Tuning a minibinder against a C2 domain-containing protein

The target, a C2 domain-containing protein from Macrostomum lignano: RNAVKSRALGQLDPALYLNEDAEEHYEQGPGHVGRLWFVLRYTQDTEQLTVWVRKARNLRPRLDSTSSNSGAAGDYCIRLALENDDRRVLTTSVKRRTSNPNFDEKFCFQVPSSCLESQAIRLTALQIDRQKRQKAIGHVTYPLRELLSLDKDCRLYRDLDSEAE

The starting binder, 90 residues long: SIFYEDEIELNGEKYNLYLRIDKLEDGNYKALAIGKNDEKIYLLDIDITPDMIVPTSGGRISDDDDEEEFIKVQDGLFQYAKEIIKILLQ

The two are predicted to dock like this:
């Protein structure tokens, strides 16, 4: 099989991207409700999953037919939970009036190593309205079996899966 | 599934490229691209429609936390995979 190698890095000008955050200017697919950047690390000695919620970008507010035109950017936070475990729910601070919040918050979950094959971490982007009600706009579910490199940072981004129609 | 493999260079380092393209029930495609060497694994998920090819997720497994490297290698991996997808699905 002949490899196609002619277009590796030699045709991109990386200097144009070094001074801009390429994470801020990405191409969006239809139905895009946002993208979440986070880092996962499982520390075997302590059996702890560390979740570093870095930032979200291009969060799309849920428009409620009863809401007035309250502006373009909403207030957002990220809810973290192990799937099917409602006892340990953690939440970032609320970032106000931005569709591009920077969170930079770390969280720890105790996850026995025997549970890595069956557990998942769920990250849900929540919109907070003026009455402090929470509306989920999208989520990521990450199965922990995919962390097969233990004791290392898994630096990730994911397009959010939309919640509902 | 369509499989493609290559040896490529991203950000001055050599990687093995593994690309798998799957046809979905609606006639669109998804691709998984992996760039891997002895120290690092980069991953991308790509949505493919007649109108667009876009990354929807990505990641790196590595011992270091070099954010600029992550951005540059992810972009390079995507651009390379995108061109191969265009060739293979024409």

The site centres on a target strand running from Cys154 to Asp159, flanked by Arg35, Trp37, Arg54, Lys55 and nearby loops. The binder lays its fifth strand alongside, with backbone hydrogen bonds from its Thr56, Gly58 and Arg60 to the target's Asp159, Tyr157 and Arg155. Its first helix adds side-chain contacts.

All structures and binding outcomes here are computed predictions, not measurements. Each design is compared with the parent, the best design up to that point.

What happens with S57Y and F70I together? The design is predicted to bind far worse, and has no reliable pose. In the parent, the binder's Ser57 lies against the target's Arg158, while its Phe70 rests on the target's Arg155 and Tyr157. Tyrosine may crowd the paired strands, or isoleucine may fail to replace the flat ring; this design cannot tell us which.

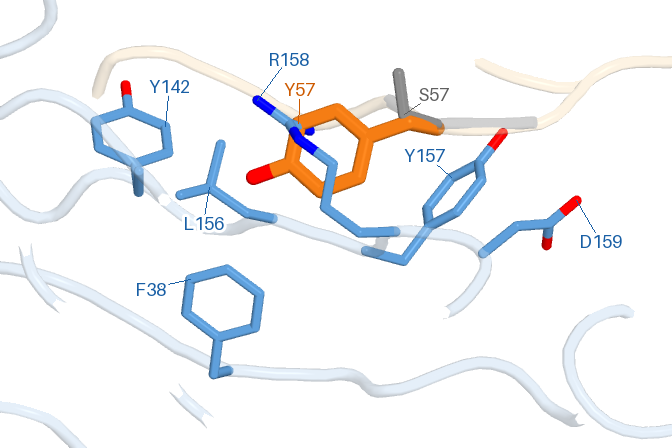
S57Y, laid onto the parent's pose near the target's Tyr157, Arg158 and Asp159, with the old side chain gray, the new one orange and target residues blue. Here and below, any dashes link polar atoms that lie close in one sampled model; a bond that most other predictions lack is treated as absent in the text.

How does G58V fare? By the model, it is much less likely to bind. The binder's Gly58 pairs with the backbone of the target's Tyr157, and with valine no dependable pose emerges. A branched side chain may be hard to accommodate where the chains come so close.

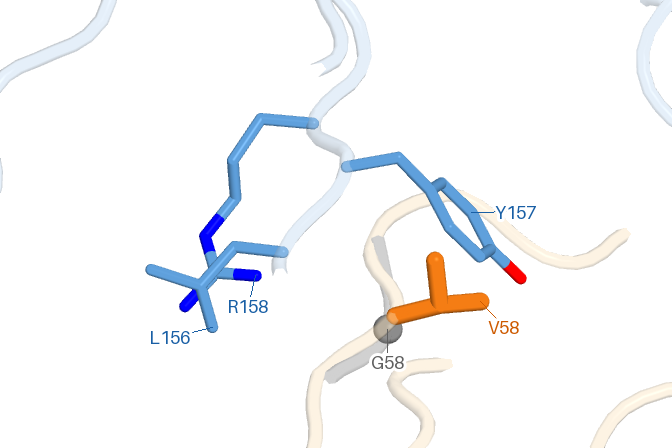
G58V, laid onto the parent's pose beside the target's Leu156, Tyr157 and Arg158.

What about L10M with R60M? The pair is predicted to diminish binding sharply, leaving the pose uncertain. The binder's Leu10, in its first strand, has no stable contact with the target. Its Arg60 sits near the like charge of the target's Arg155, so methionine might seem a relief, but any such benefit fails to show in this pair.

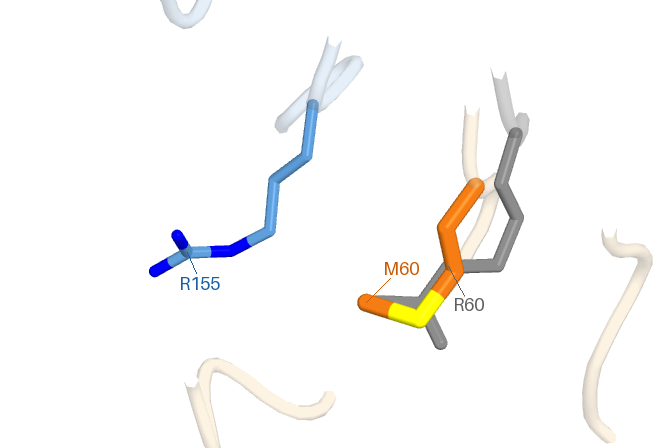
R60M beside the target's Arg155.

Suppose we combine I61W and S62R? The design is predicted to bind much worse, with no trustworthy pose. The binder's Ile61 ends the fifth strand and its Ser62 begins a loop, both just brushing the target around Lys152 and Asp153. There may be too little room for these large replacements, though neither is tested alone.

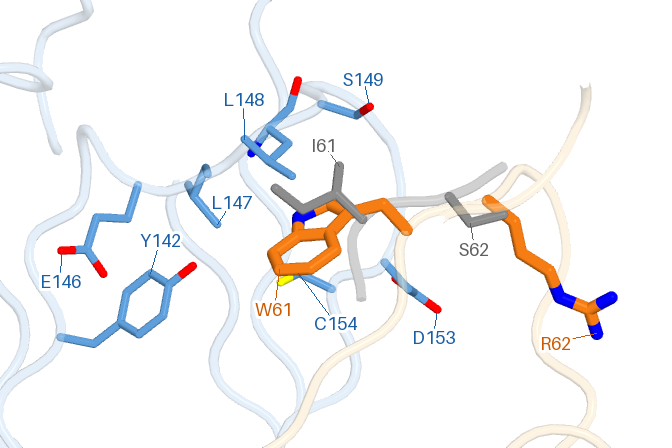
I61W and S62R near the target's Leu148, Ser149, Asp153 and Cys154.

What does R60W do by itself? It makes binding far less likely, by the model, and the pose is again unresolved. Like methionine, tryptophan removes the positive charge facing the target's Arg155. Apparently a hydrophobic replacement is a poor answer to that repulsion.

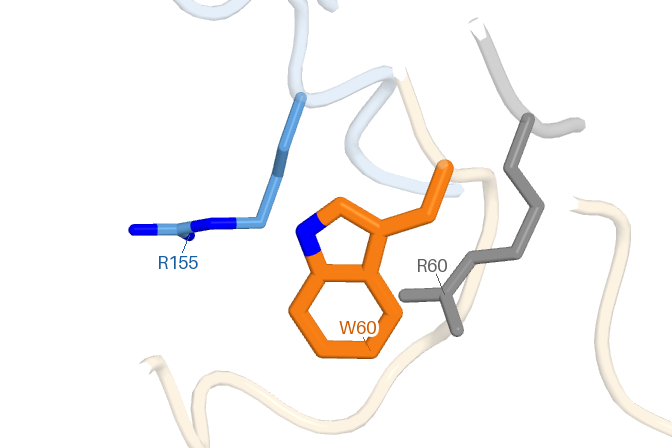
R60W next to the target's Arg155.

And E5W with G59Q? Together they are predicted to diminish binding greatly, and the model cannot place the binder with confidence. The binder's Glu5, in the first strand, makes no steady target contact, while its Gly59 grazes the target's Arg155 and Leu156. A long polar glutamine may suit that leucine poorly, but the tryptophan could also be responsible.

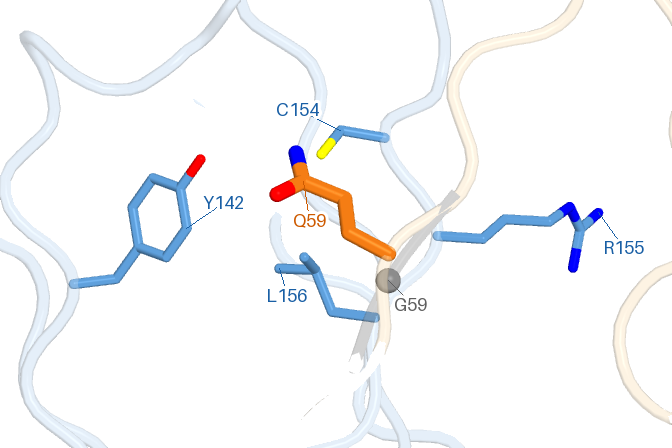
G59Q near the target's Cys154, Arg155 and Leu156.

What if G59V is paired with R60E? This design is predicted to bind better, and becomes the parent. The binder's Val59 now packs against the target's Leu156, which glycine hardly reached. Its Glu60 keeps the backbone bond to the target's Arg155 without the like-charge conflict. The binder's Phe70 also gains contact with the target's Trp37 and Leu156, although its Gln74 loses a hydrogen bond to the target's Tyr157. Both substitutions make chemical sense, and the credit cannot be divided.

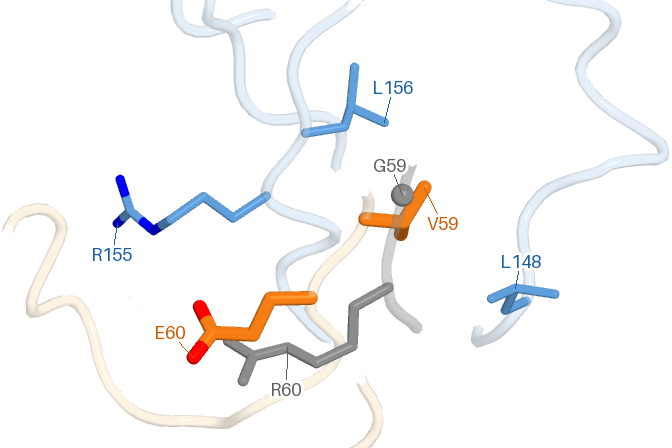
G59V and R60E with the target's Leu148, Arg155 and Leu156.

How does G58V behave in this new parent? It is again predicted to bind far worse, without a credible pose. The changes next door apparently do not make room for valine opposite the target's Tyr157.

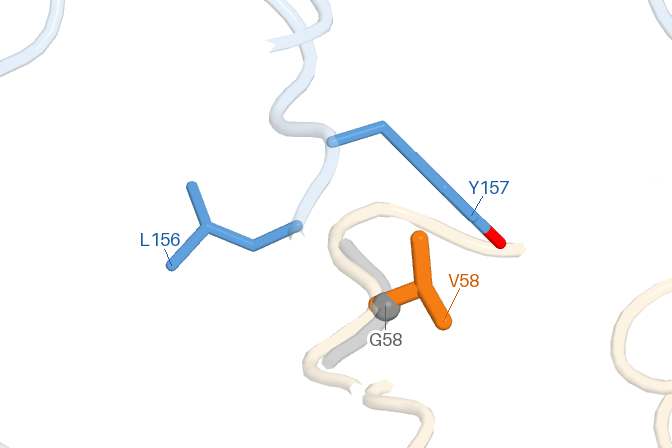
G58V, laid onto the parent's pose by the target's Leu156 and Tyr157.

What comes of S62K? By the model, the design is much less likely to bind, and has no settled pose. The binder's Ser62 only skims the target's Asp153, so lysine might be expected to add a salt bridge. But this result, like the earlier one with arginine, suggests that a long, positive side chain fits this loop badly.

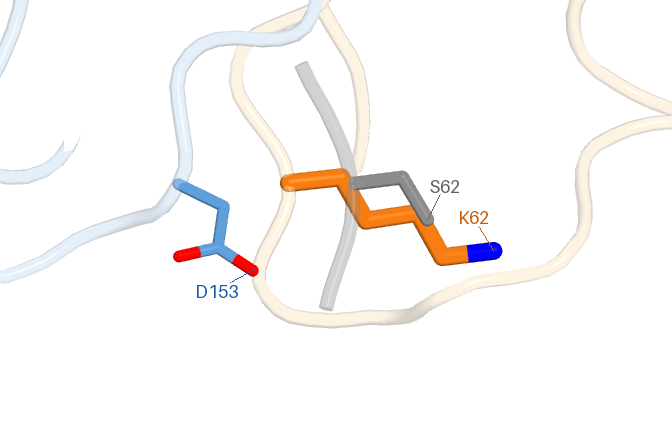
S62K near the target's Asp153.

And S62G, at the same position? It is predicted to boost binding, and is carried forward. The binder's Gly62 touches the target's Asp153 as lightly as serine did, so local contacts do not explain the gain. Glycine may let the loop bend more comfortably. At the binder's N-terminus, Ser1 also gains a backbone bond to the target's Asn2.

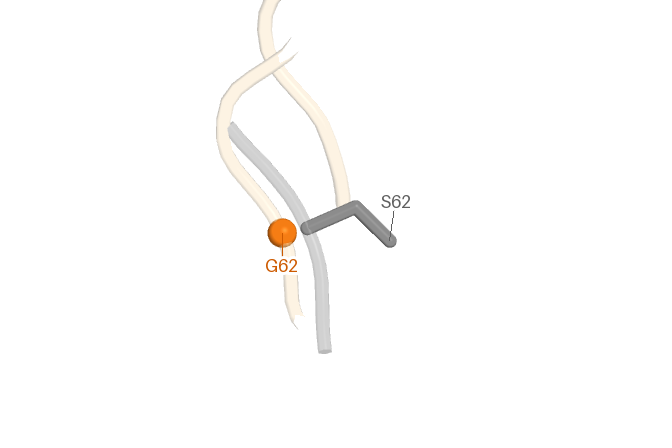
S62G, with no target residue close enough to be drawn.

What does S57N bring? The design is predicted to bind worse. The binder's Asn57 lies against the target's Arg158 just as serine did, but contacts elsewhere shift, with losses at the target's Asn2, Gly10 and Asn19. Taken with the tyrosine design, this hints that extra bulk is unwelcome at position 57.

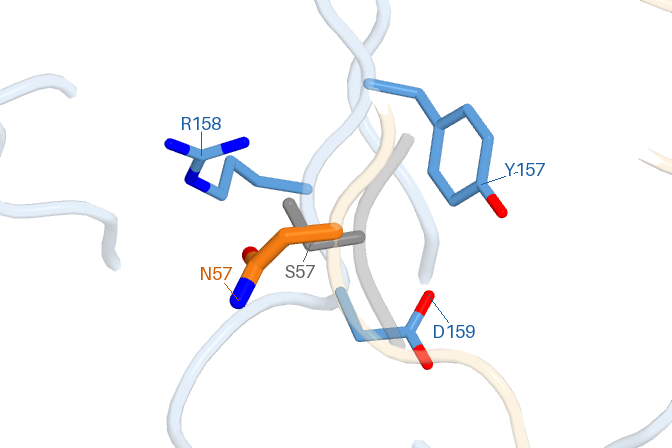
S57N beside the target's Tyr157, Arg158 and Asp159.

How about I87L, in the binder's first helix? It is predicted to bind about as well as the parent, which stays in place. Either side chain packs against the target's Leu9, as suits two similar hydrophobic residues. The same contacts with the target's Asn2, Gly10 and Asn19 disappear here too, so their loss probably does not explain the S57N result.

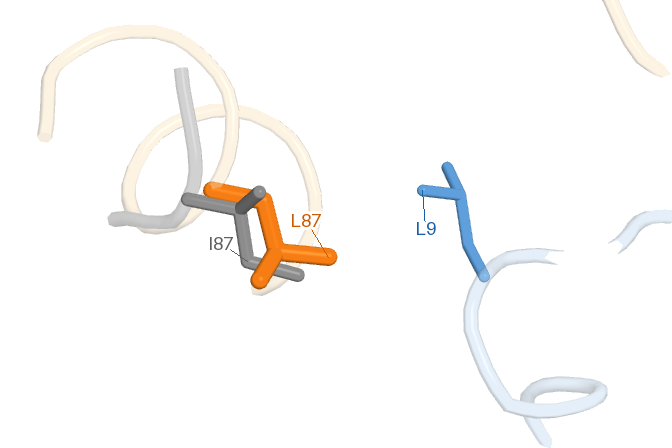
I87L next to the target's Leu9.

What follows from S57G with I71E? The design is more likely to bind, by the model, and takes over as parent. The binder's Gly57 now only brushes the target's Tyr157 and Arg158. In the helix, the binder's Ile71 lay against the target's Ala22 and Glu23, whereas Glu71 forms a salt bridge with the target's Lys55. The binder's Gly62 also gains a backbone bond to the target's Asp153, extending the strand pairing. Reduced bulk, the new charge pair or both could account for the gain.

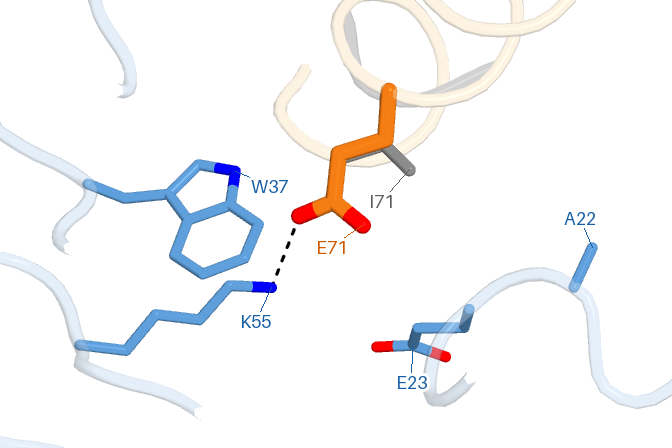
I71E among the target's Ala22, Glu23, Trp37 and Lys55.

What does G58V do with glycine now at position 57? It is predicted to diminish binding, though less severely than before. This time there is a pose: the binder's Val58 keeps the backbone bond to the target's Tyr157, packs against that residue and hydrogen-bonds to the target's Arg158. Yet the binder's Met52 and Pro55 lose contact with the target's Pro30 and Glu27. Fitting valine in may displace the earlier part of the strand.

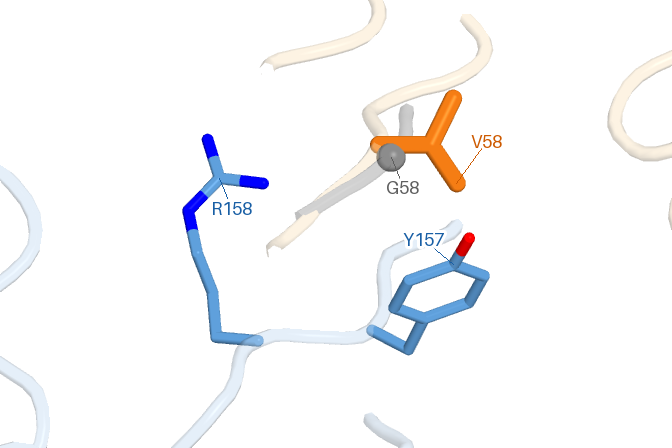
G58V with the target's Tyr157 and Arg158.

What about L43K, in the binder's fourth strand? The design is predicted to bind better, and becomes the parent. The binder's Leu43 packed against the target's Leu148, while Lys43 has no lasting target contact. Meanwhile the binder's Ile61 switches from the target's Leu148 to Leu150. That rearrangement may help, but the contacts offer no clear explanation.

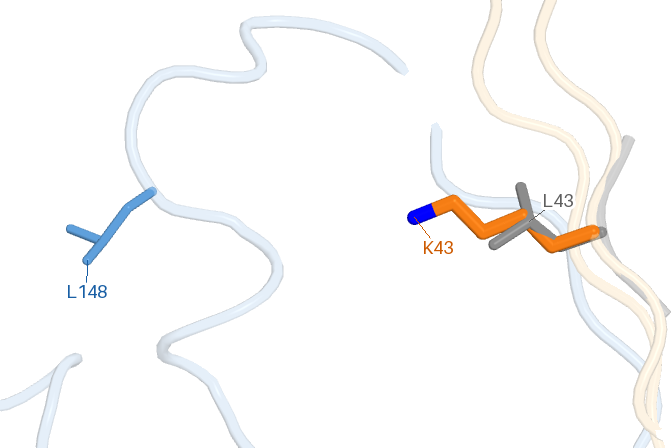
L43K near the target's Leu148.

And what does Q74A do? Predicted binding is essentially unchanged, so the parent is kept. The binder's Gln74 rests on the target's Tyr157, which alanine scarcely reaches. The binder's Glu60, Ile61 and Glu71 pick up packing with the target's Arg155, Cys154 and Trp37, respectively, perhaps offsetting the loss.

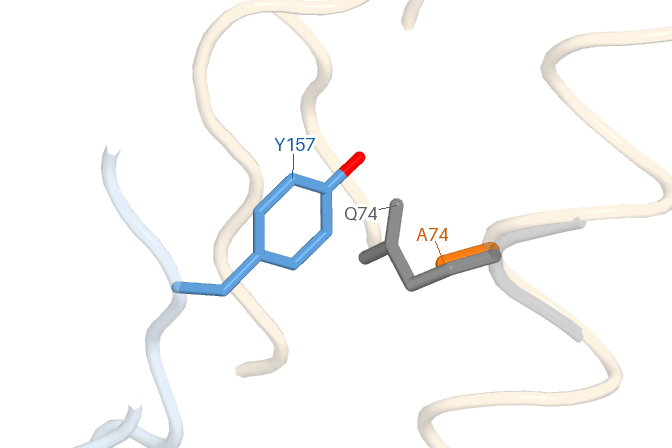
Q74A beside the target's Tyr157.

The best design carries L43K, S57G, G59V, R60E, S62G and I71E. It is predicted to bind far better than the starting binder, with a confidently modelled interface.

Its sequence: SIFYEDEIELNGEKYNLYLRIDKLEDGNYKALAIGKNDEKIYKLDIDITPDMIVPTGGVEIGDDDDEEEFEKVQDGLFQYAKEIIKILLQ

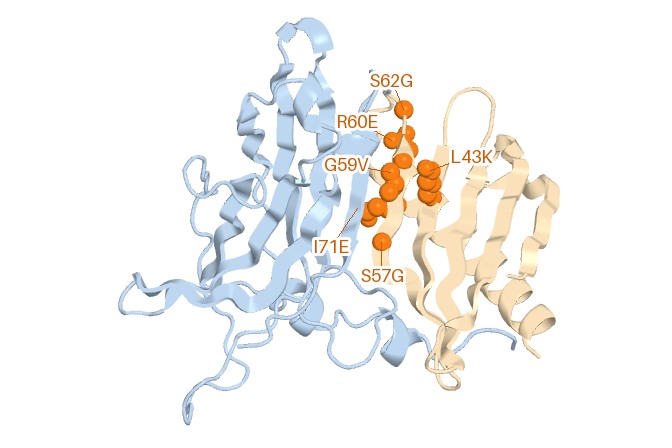
The final complex, with the target pale blue, the binder pale orange and side chains that differ from the start as orange spheres.

So what does this target want? The predictions favor a strand paired along its edge, with backbone bonds from binder positions 56, 58, 60 and 62 to the target's Asp159, Tyr157, Arg155 and Asp153. They favor glycine at 58 and 62, and little or no side chain at 57. Valine at 59, against the target's Leu156, and glutamate at 60, by the target's Arg155, are favored as a pair.

Around that strand, the favored design holds the binder's Phe70 over the target's Arg155, Leu156 and Tyr157. Acidic binder residues at 65, 67 and 71 meet the target's Arg155, Arg54 and Lys55. Lysine is preferred to leucine at binder position 43, while 74 and 87 tolerate the substitutions tried. The predictions argue against larger residues at 57, valine at 58, hydrophobic replacements at 60 and long, positive side chains at 62.